Student: The target is a DinB family protein from Leptospira, or possibly one domain of it. Its sequence is: MKINHQIISQLRVLGTILGELKEEEFVEKDSLLCGSSIGQHVRHTLEFIECLINSKEGEILSYDDRKRNLTLESSLSFARETLEKTELDLSDYIPSGKIRIKHILNETESFITETNGERELLFVLDHMIHHMALIRIAMENKFQWIFLPADFGYTPSTLIARSVPR

The starting design is a minibinder of 79 residues: NKNMTIKEKIRDNKKELFLRAKKKMNQKYPKGDPVSVEALKKIFLKEIKKMGLEEIFSSAQGQKSLANMVSKLKKIHQQ

Here is the predicted structure of the unmutated complex.
């Protein structure tokens, strides 16, 4: 419940930022992002969330084998629509008590671990914050005319450390 | 374009407006010198006029965008 709300809160902030971007800015490659675009980071964020919340009980979950939709990184309008759908789907998501995850190590090795839906929601939240931190770097350096909330792309612990009283 | 919303018109012009204002601020206020919100707003308003964007930035959405850009530029100057 709380973890869903945290992810939904972050999705709403991200959605507001997407509303401030032009298509050209969404798809522009950035050397500070190692040649990737804001759109690619948004795609990664949305795909991991959807991979988890659309998983079926009893099936082995794999983020590595997740369904990919490159339109998410190339169409700002499609990304915004998908973000809204993901927010709605997440609001109704009830985490499973047991989930098995396949991990791909290399071309010949993989293994399966056990986890649960609450731990996976935490992973997806951390993954999301990671991509938002990268988006923040691009926005603060290339798109300075767009306002970002001060906490965009920071974990709560990072914000506490930075707020040392004087 | 002919059927663009006010929000889209603001979005499409923010980059040029901001960069013009930043250049003028840097010319007038060396780094480390204080600059007031009022002084920065005057710089933005002059550039808005030069760009012919008065109608767009007089709107409620335009005024909010202007306030955000002024605040951002002031923060950048202080770094």
């Amino acid at each position: 419940m709380k973890i869903n709300h945290q992810i939904i809160s972050q999705l709403r902030v991200l959605g507001t930022i997407l509303g401030e971007l032009k298509e050209e800015e969404f798809v522009e490659k950035d050397s500070l992002l190692c040649g990737s675009s804001i759109g690619q980071h948004v795609r990664h964020t949305l795909e991991f969330i959807e991979c988890l919340i659309n998983s079926k009980e009893g099936e082995i979950l794999s983020y590595d084998d997740r369904k990919r939709n490159l339109t998410l990184e190339s169409s700002l309008s499609f990304a915004r629509e998908t973000l809204e759908k993901t927010e709605l789907d997440l609001s109704d998501y009830i985490p499973s008590g047991k989930i098995r995850i396949k991990h791909i190590l290399n071309e010949t090795e993989s293994f399966i671990t056990e986890t649960n839906g609450e731990r996976e929601l935490l992973f997806v939240l951390d993954h999301m914050i990671h991509h938002m931190a990268l988006i923040r770097i691009a926005m603060e350096n290339k798109f300075q005319w767009i306002f970002l909330p001060a906490d965009f792309g920071y974990t709560p612990s990072t914000l506490i450390a930075r707020s040392v009283p004087r | 374009n002919k059927n663009m919303t006010i929000k889209e018109k603001i979005r499409d012009n923010k980059k040029e407006l901001f960069l013009r204002a930043k250049k003028k601020m840097n010319q007038k206020y060396p780094k480390g010198d204080p600059v007031s919100v009022e002084a920065l707003k005057k710089i933005f308003l002059k550039e808005i006029k030069k760009m012919g964007l008065e109608e767009i930035f007089s709107s409620a959405q335009g005024q909010k965008s202007l306030a955000n850009m002024v605040s951002k530029l002031k923060k950048i100057h202080q770094q």

Where on the target does it sit?

Tutor: It spans a helix end and loop at target E20 and K22, and a second loop carrying target Q144, W145 and F147. The binder's first helix reaches both patches, with its K14 forming a salt bridge to E20, while its fourth helix meets the second loop. The structures and binding effects described here come from computation, not measurement. Each candidate is compared with the parent sequence, meaning the best design so far, and mutations always refer to the binder.

Student: What does D12E do?

Tutor: It ranks about level, so the parent sequence stays. In the first helix, D12 rests against target K22, whereas the longer glutamate only grazes it. Binder R11 gains a hydrogen bond to the backbone of target G19 but also comes near the like charge of target R80, and these effects may offset each other.

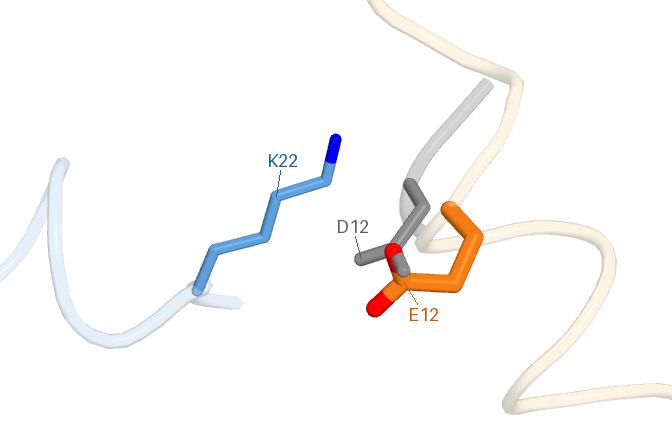
D12E is shown beside target K22, with the old side chain gray, the new one orange and target residues blue. Dashes in these pictures mark polar contacts in a single prediction; only those that persist from model to model count as bonds in the text.

Student: How does N68Y fare?

Tutor: The modelled interface improves, and this candidate becomes the parent sequence. N68, in the fourth helix, touches only target F147. Tyrosine lies against both I146 and F147 and hydrogen-bonds to the backbone of L148, while binder M69 settles against target W145. Binder K22 and K72 lose their hydrogen bonds to target Q144, but a ring that covers nonpolar surface and ends in a hydroxyl apparently more than compensates.

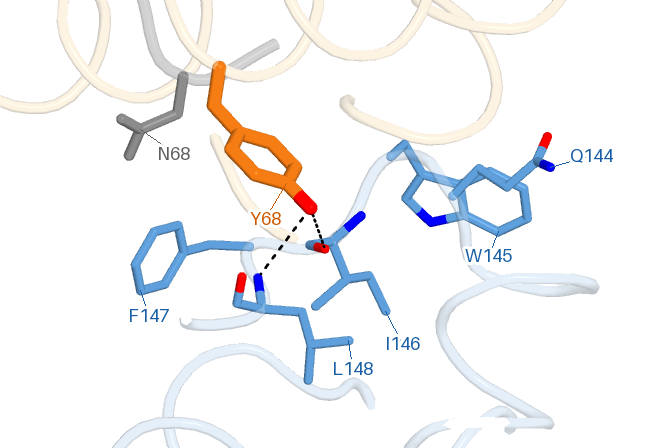
N68Y is shown with the target stretch from Q144 to L148.

Student: And I76Y?

Tutor: That ranks worse, so I76 stays. Isoleucine, farther along the fourth helix, nestles against target Q144. Tyrosine hardly reaches that residue, and binder K72 loses its contact there too. The ring may be too bulky to sit where the compact side chain does.

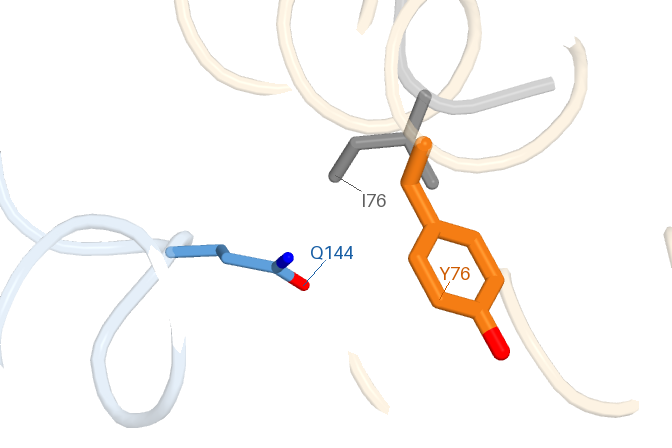
I76Y is shown next to target Q144.

Student: What happens with F18S?

Tutor: It is predicted to diminish binding sharply and is dropped. F18 projects from the first helix onto target Q144 and W145. With serine, the complex has no reliable predicted arrangement, so there are no new contacts to describe. A small polar group presumably cannot replace the ring's broad surface.

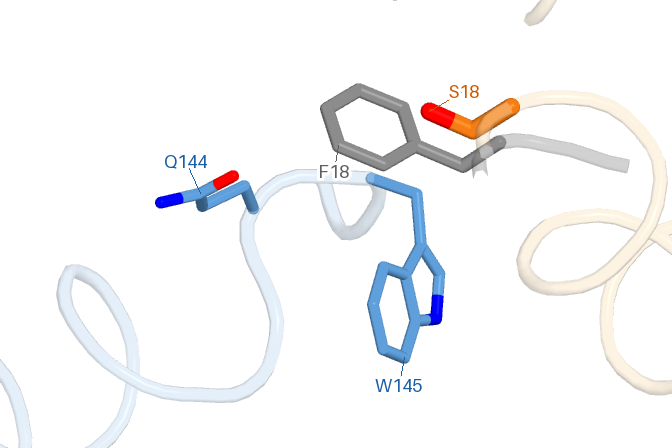
F18S is shown with target Q144 and W145.

Student: What about I76E?

Tutor: This candidate comes out behind in the prediction. Glutamate exchanges isoleucine's snug contact with target Q144 for a hydrogen bond to it. That bond may not repay the lost nonpolar contact and the cost of drawing a charged group partly out of water. I76 is kept.

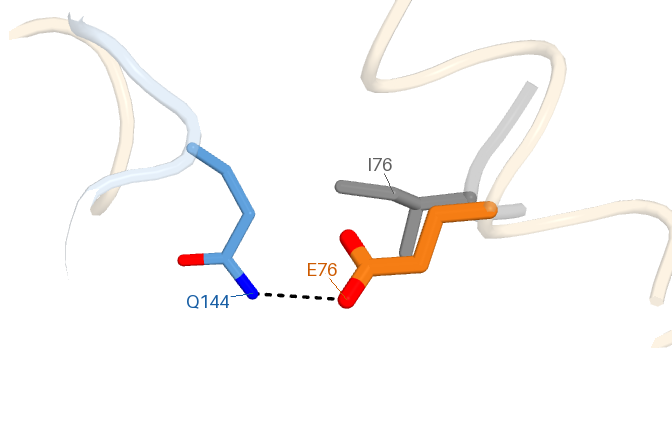
I76E is shown beside target Q144.

Student: How does N13S compare?

Tutor: It ranks better and joins N68Y in the parent sequence. Neither asparagine nor serine at this first-helix position makes a consistent contact with the target, so the contacts do not explain the gain.

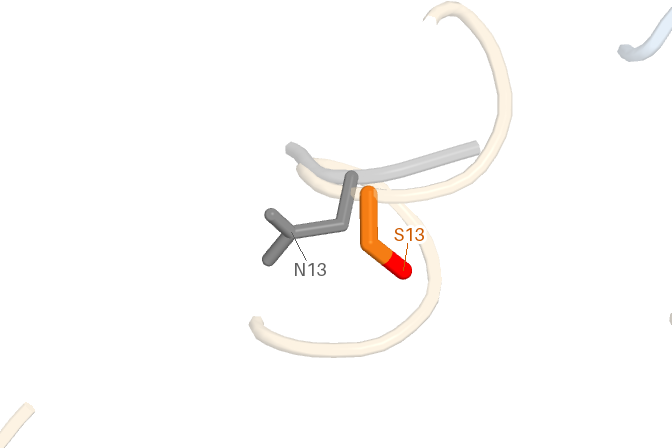
N13S is shown with no target residue close enough to be drawn.

Student: With S13 in place, what does I76Y do?

Tutor: The modelled interface deteriorates, as it does without S13. Tyrosine again only brushes target Q144, and binder K72 again slips off that residue. The poor fit thus appears in both backgrounds, and isoleucine remains.

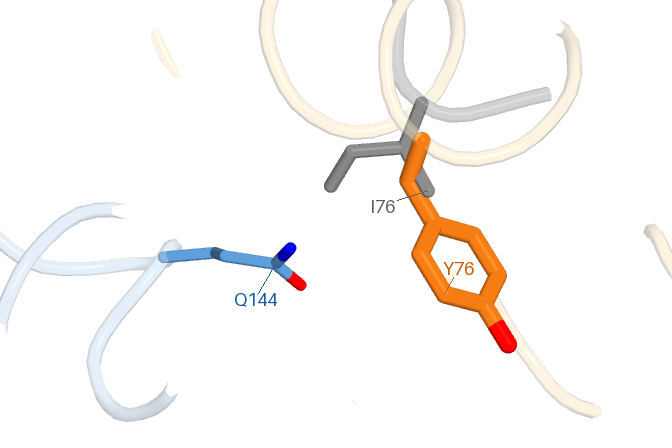
I76Y is shown with target Q144.

Student: What is the result for Y68F?

Tutor: It is predicted to destabilize the complex, so Y68 stays. In the current parent sequence, tyrosine lies against target I146 and F147 and hydrogen-bonds to the backbone at I146 and L148. Phenylalanine keeps the nonpolar contacts but loses the hydrogen bonding. Since the side chains differ only by a hydroxyl, the comparison suggests that this group helps anchor the ring to the loop.

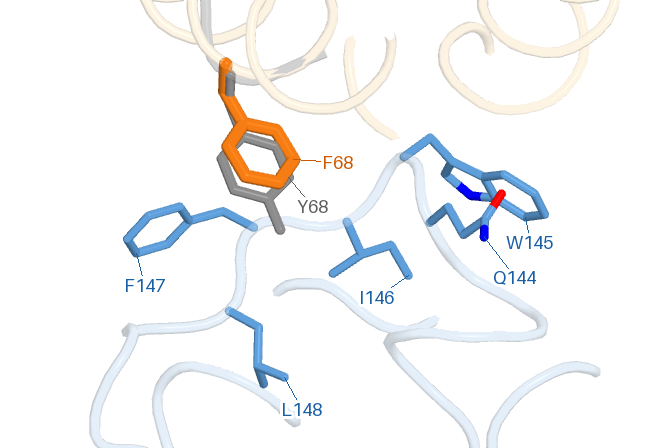
Y68F is shown against target residues Q144 through L148.

Student: How does K15I turn out?

Tutor: It ranks far worse and is set aside. K15, in the first helix, lies along target W145, but with isoleucine the binder finds no dependable placement. Lysine can lay its slender hydrocarbon chain across an aromatic face while keeping its charged tip in water. A shorter, branched side chain may be unable to copy that.

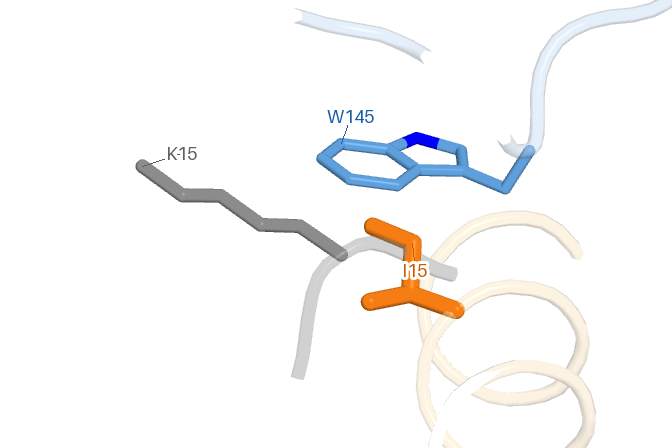
K15I is shown beside target W145.

Student: And F18I?

Tutor: The modelled interface deteriorates severely, and F18 is retained. Where phenylalanine covers target Q144 and W145, isoleucine leaves the binder's position uncertain. Isoleucine is strongly nonpolar, so that property alone seems insufficient here. It lacks the ring's reach and flat shape.

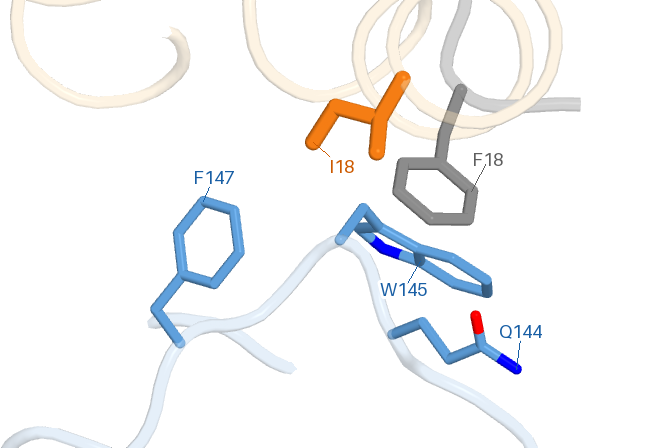
F18I is shown with target Q144, W145 and F147.

Student: What does F18M give?

Tutor: That candidate falls far behind in the prediction and is not kept. Methionine still touches target Q144 and W145, just as phenylalanine does, so the identity of the partners does not explain the loss. Perhaps a thin, flexible chain supports them less well than a rigid aromatic face.

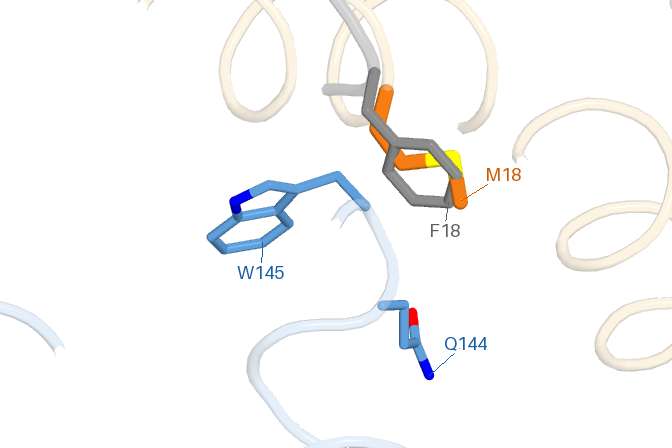
F18M is shown next to target Q144 and W145.

Student: What about R11M?

Tutor: It is predicted to boost binding and enters the parent sequence. R11, in the first helix, rests on target E20 and K22. Methionine keeps those contacts and adds L21, while binder K7 gains a hydrogen bond to the backbone of target G19. An uncharged, flexible side chain plausibly suits the leucine and the hydrocarbon portions of its neighbors. Removing a positive charge beside target K22 may also help.

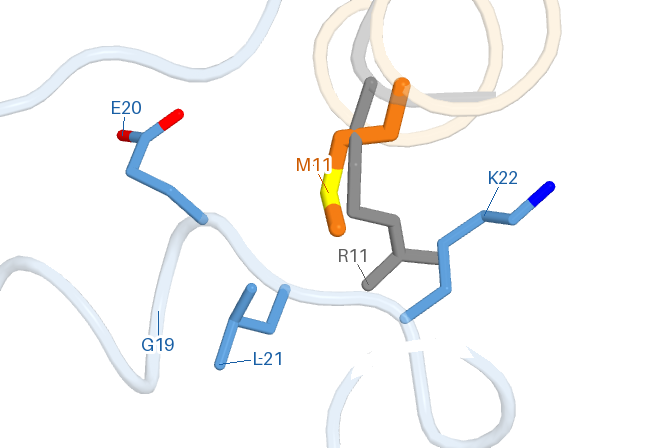
R11M is shown with target G19, E20, L21 and K22.

Student: How does F18W fare?

Tutor: The modelled interface improves, and W18 is carried forward. Tryptophan meets the same target residues as phenylalanine, Q144 and W145, so the likely benefit is fuller coverage by its larger ring system. A preference for a broad aromatic surface would also account for the losses with serine, isoleucine and methionine.

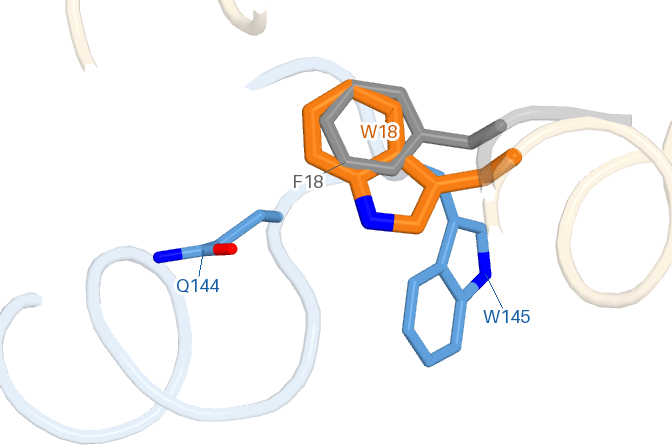
F18W is shown against target Q144 and W145.

Student: What happens with K15L?

Tutor: It is predicted to destabilize the complex greatly, so K15 stays. Lysine contacts target W145, whereas leucine, like isoleucine, yields no trustworthy placement. Leucine generally suits helices, which makes poor helix formation an unlikely shared cause. Lysine's length, its charge or both may matter, and these mutations cannot separate them.

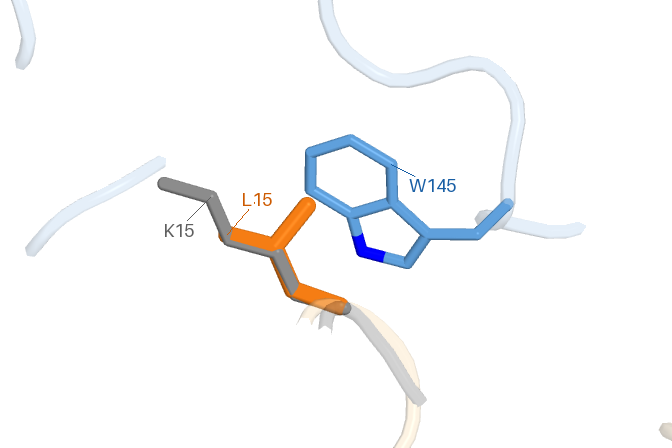
K15L is shown near target W145, with the variant laid onto the earlier design's pose.

Student: And K72R?

Tutor: The prediction is essentially unchanged, and the parent sequence keeps K72. This fourth-helix lysine now only skims target E140 and Q144. Arginine forms a hydrogen bond to the backbone of E140, but with no evident benefit, perhaps because water could satisfy the same groups just as well.

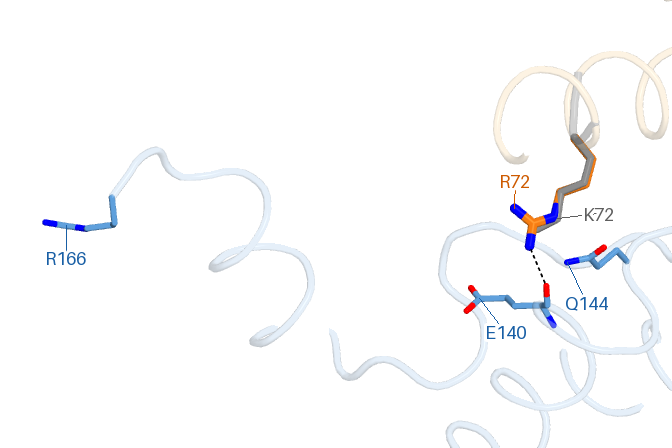
K72R is shown with target E140, Q144 and R166.

Student: What does Y68N do in this background?

Tutor: It ranks far worse, and tyrosine is retained. Restoring asparagine leaves only the contact with target F147, giving up the contact with I146 and the backbone hydrogen bonds at I146 and L148. Binder M69 also leaves target W145. Binder K72 picks up hydrogen bonds to the backbone at target Q144 and I146, but these apparently cannot replace what the tyrosine provides.

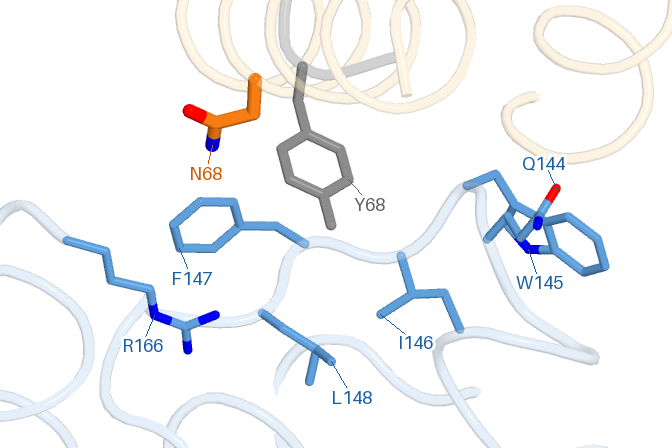
Y68N is shown with target Q144 through L148 and R166.

Student: How does I76V compare?

Tutor: It comes out about even, so I76 remains. Valine, one carbon smaller, makes only a glancing contact with target Q144. Close contact there therefore seems dispensable, which suggests that tyrosine and glutamate do harm through the bulk or polarity they introduce.

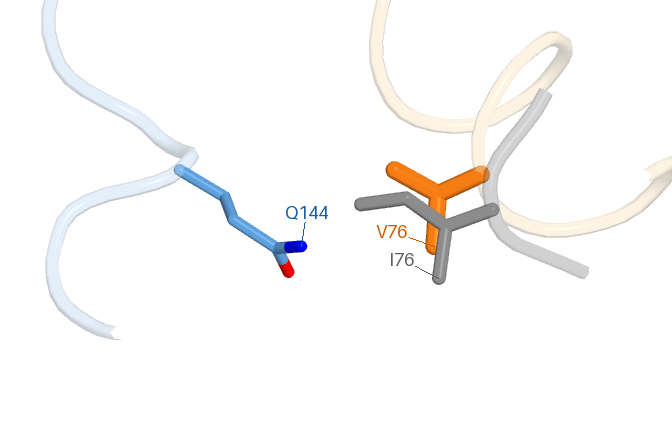
I76V is shown beside target Q144.

Student: What does D12E do in the current parent sequence?

Tutor: It makes no appreciable difference to the ranking and is not adopted. Aspartate and glutamate both sit at the fringe of target K22 here, so the extra length finds no useful contact.

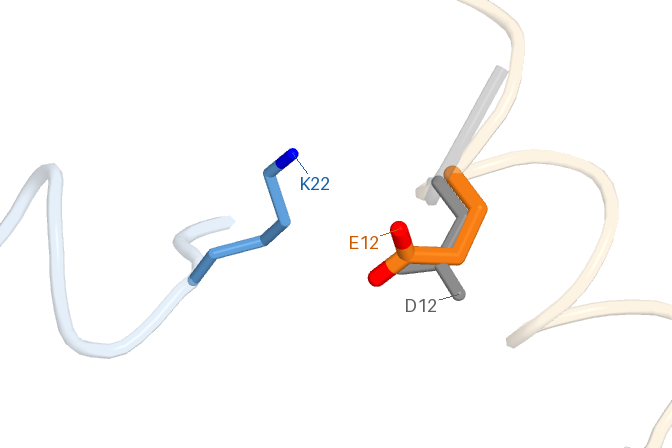
D12E is shown next to target K22.

Student: Which design is best overall?

Tutor: The one carrying R11M+N13S+F18W+N68Y. It ranks far better than the starting design, and its interface is predicted with confidence, although whether it really binds is unknown. Its sequence is: NKNMTIKEKIMDSKKELWLRAKKKMNQKYPKGDPVSVEALKKIFLKEIKKMGLEEIFSSAQGQKSLAYMVSKLKKIHQQ

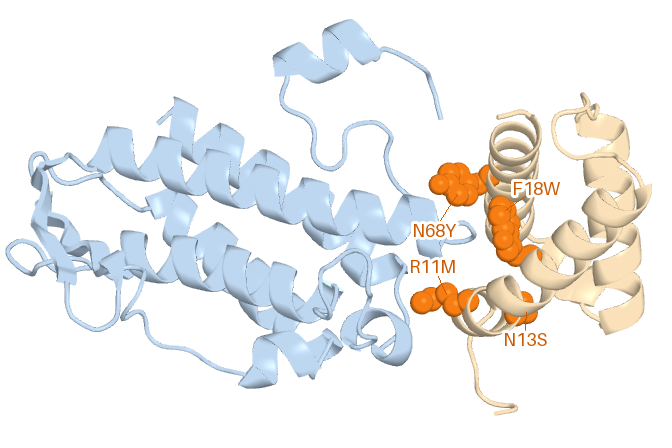
The whole final complex is shown with the target pale blue, the binder pale orange and the side chains that differ from the start as orange spheres.

Student: What does this target want from a binder?

Tutor: The predictions favor aromatic side chains against the target loop from Q144 to L148. Binder position 18 needs a broad ring over Q144 and W145, with tryptophan ahead of phenylalanine. Position 68 does best with tyrosine, whose ring covers I146 and F147 while its hydroxyl reaches the backbone. Lysine is favored at binder position 15, and it joins binder K14 and M69 around target W145.

At the other patch, the predictions favor methionine at binder position 11, against target E20, L21 and K22. The K14 salt bridge to E20 and the K7 hydrogen bond to G19 accompany it, though neither is tested directly. Binder position 76 suits a compact nonpolar residue, either isoleucine or valine. Serine is preferred at 13 for no clear reason, and the conservative swaps at 12 and 72 are neutral.

The predictions argue against nonaromatic residues at 18, branched nonpolar ones at 15, removing the hydroxyl or ring at 68, and tyrosine or glutamate at 76. An added hydrogen bond does not by itself promise a better modelled interface, and it appears most useful here when the same side chain also fits the target's nonpolar surface.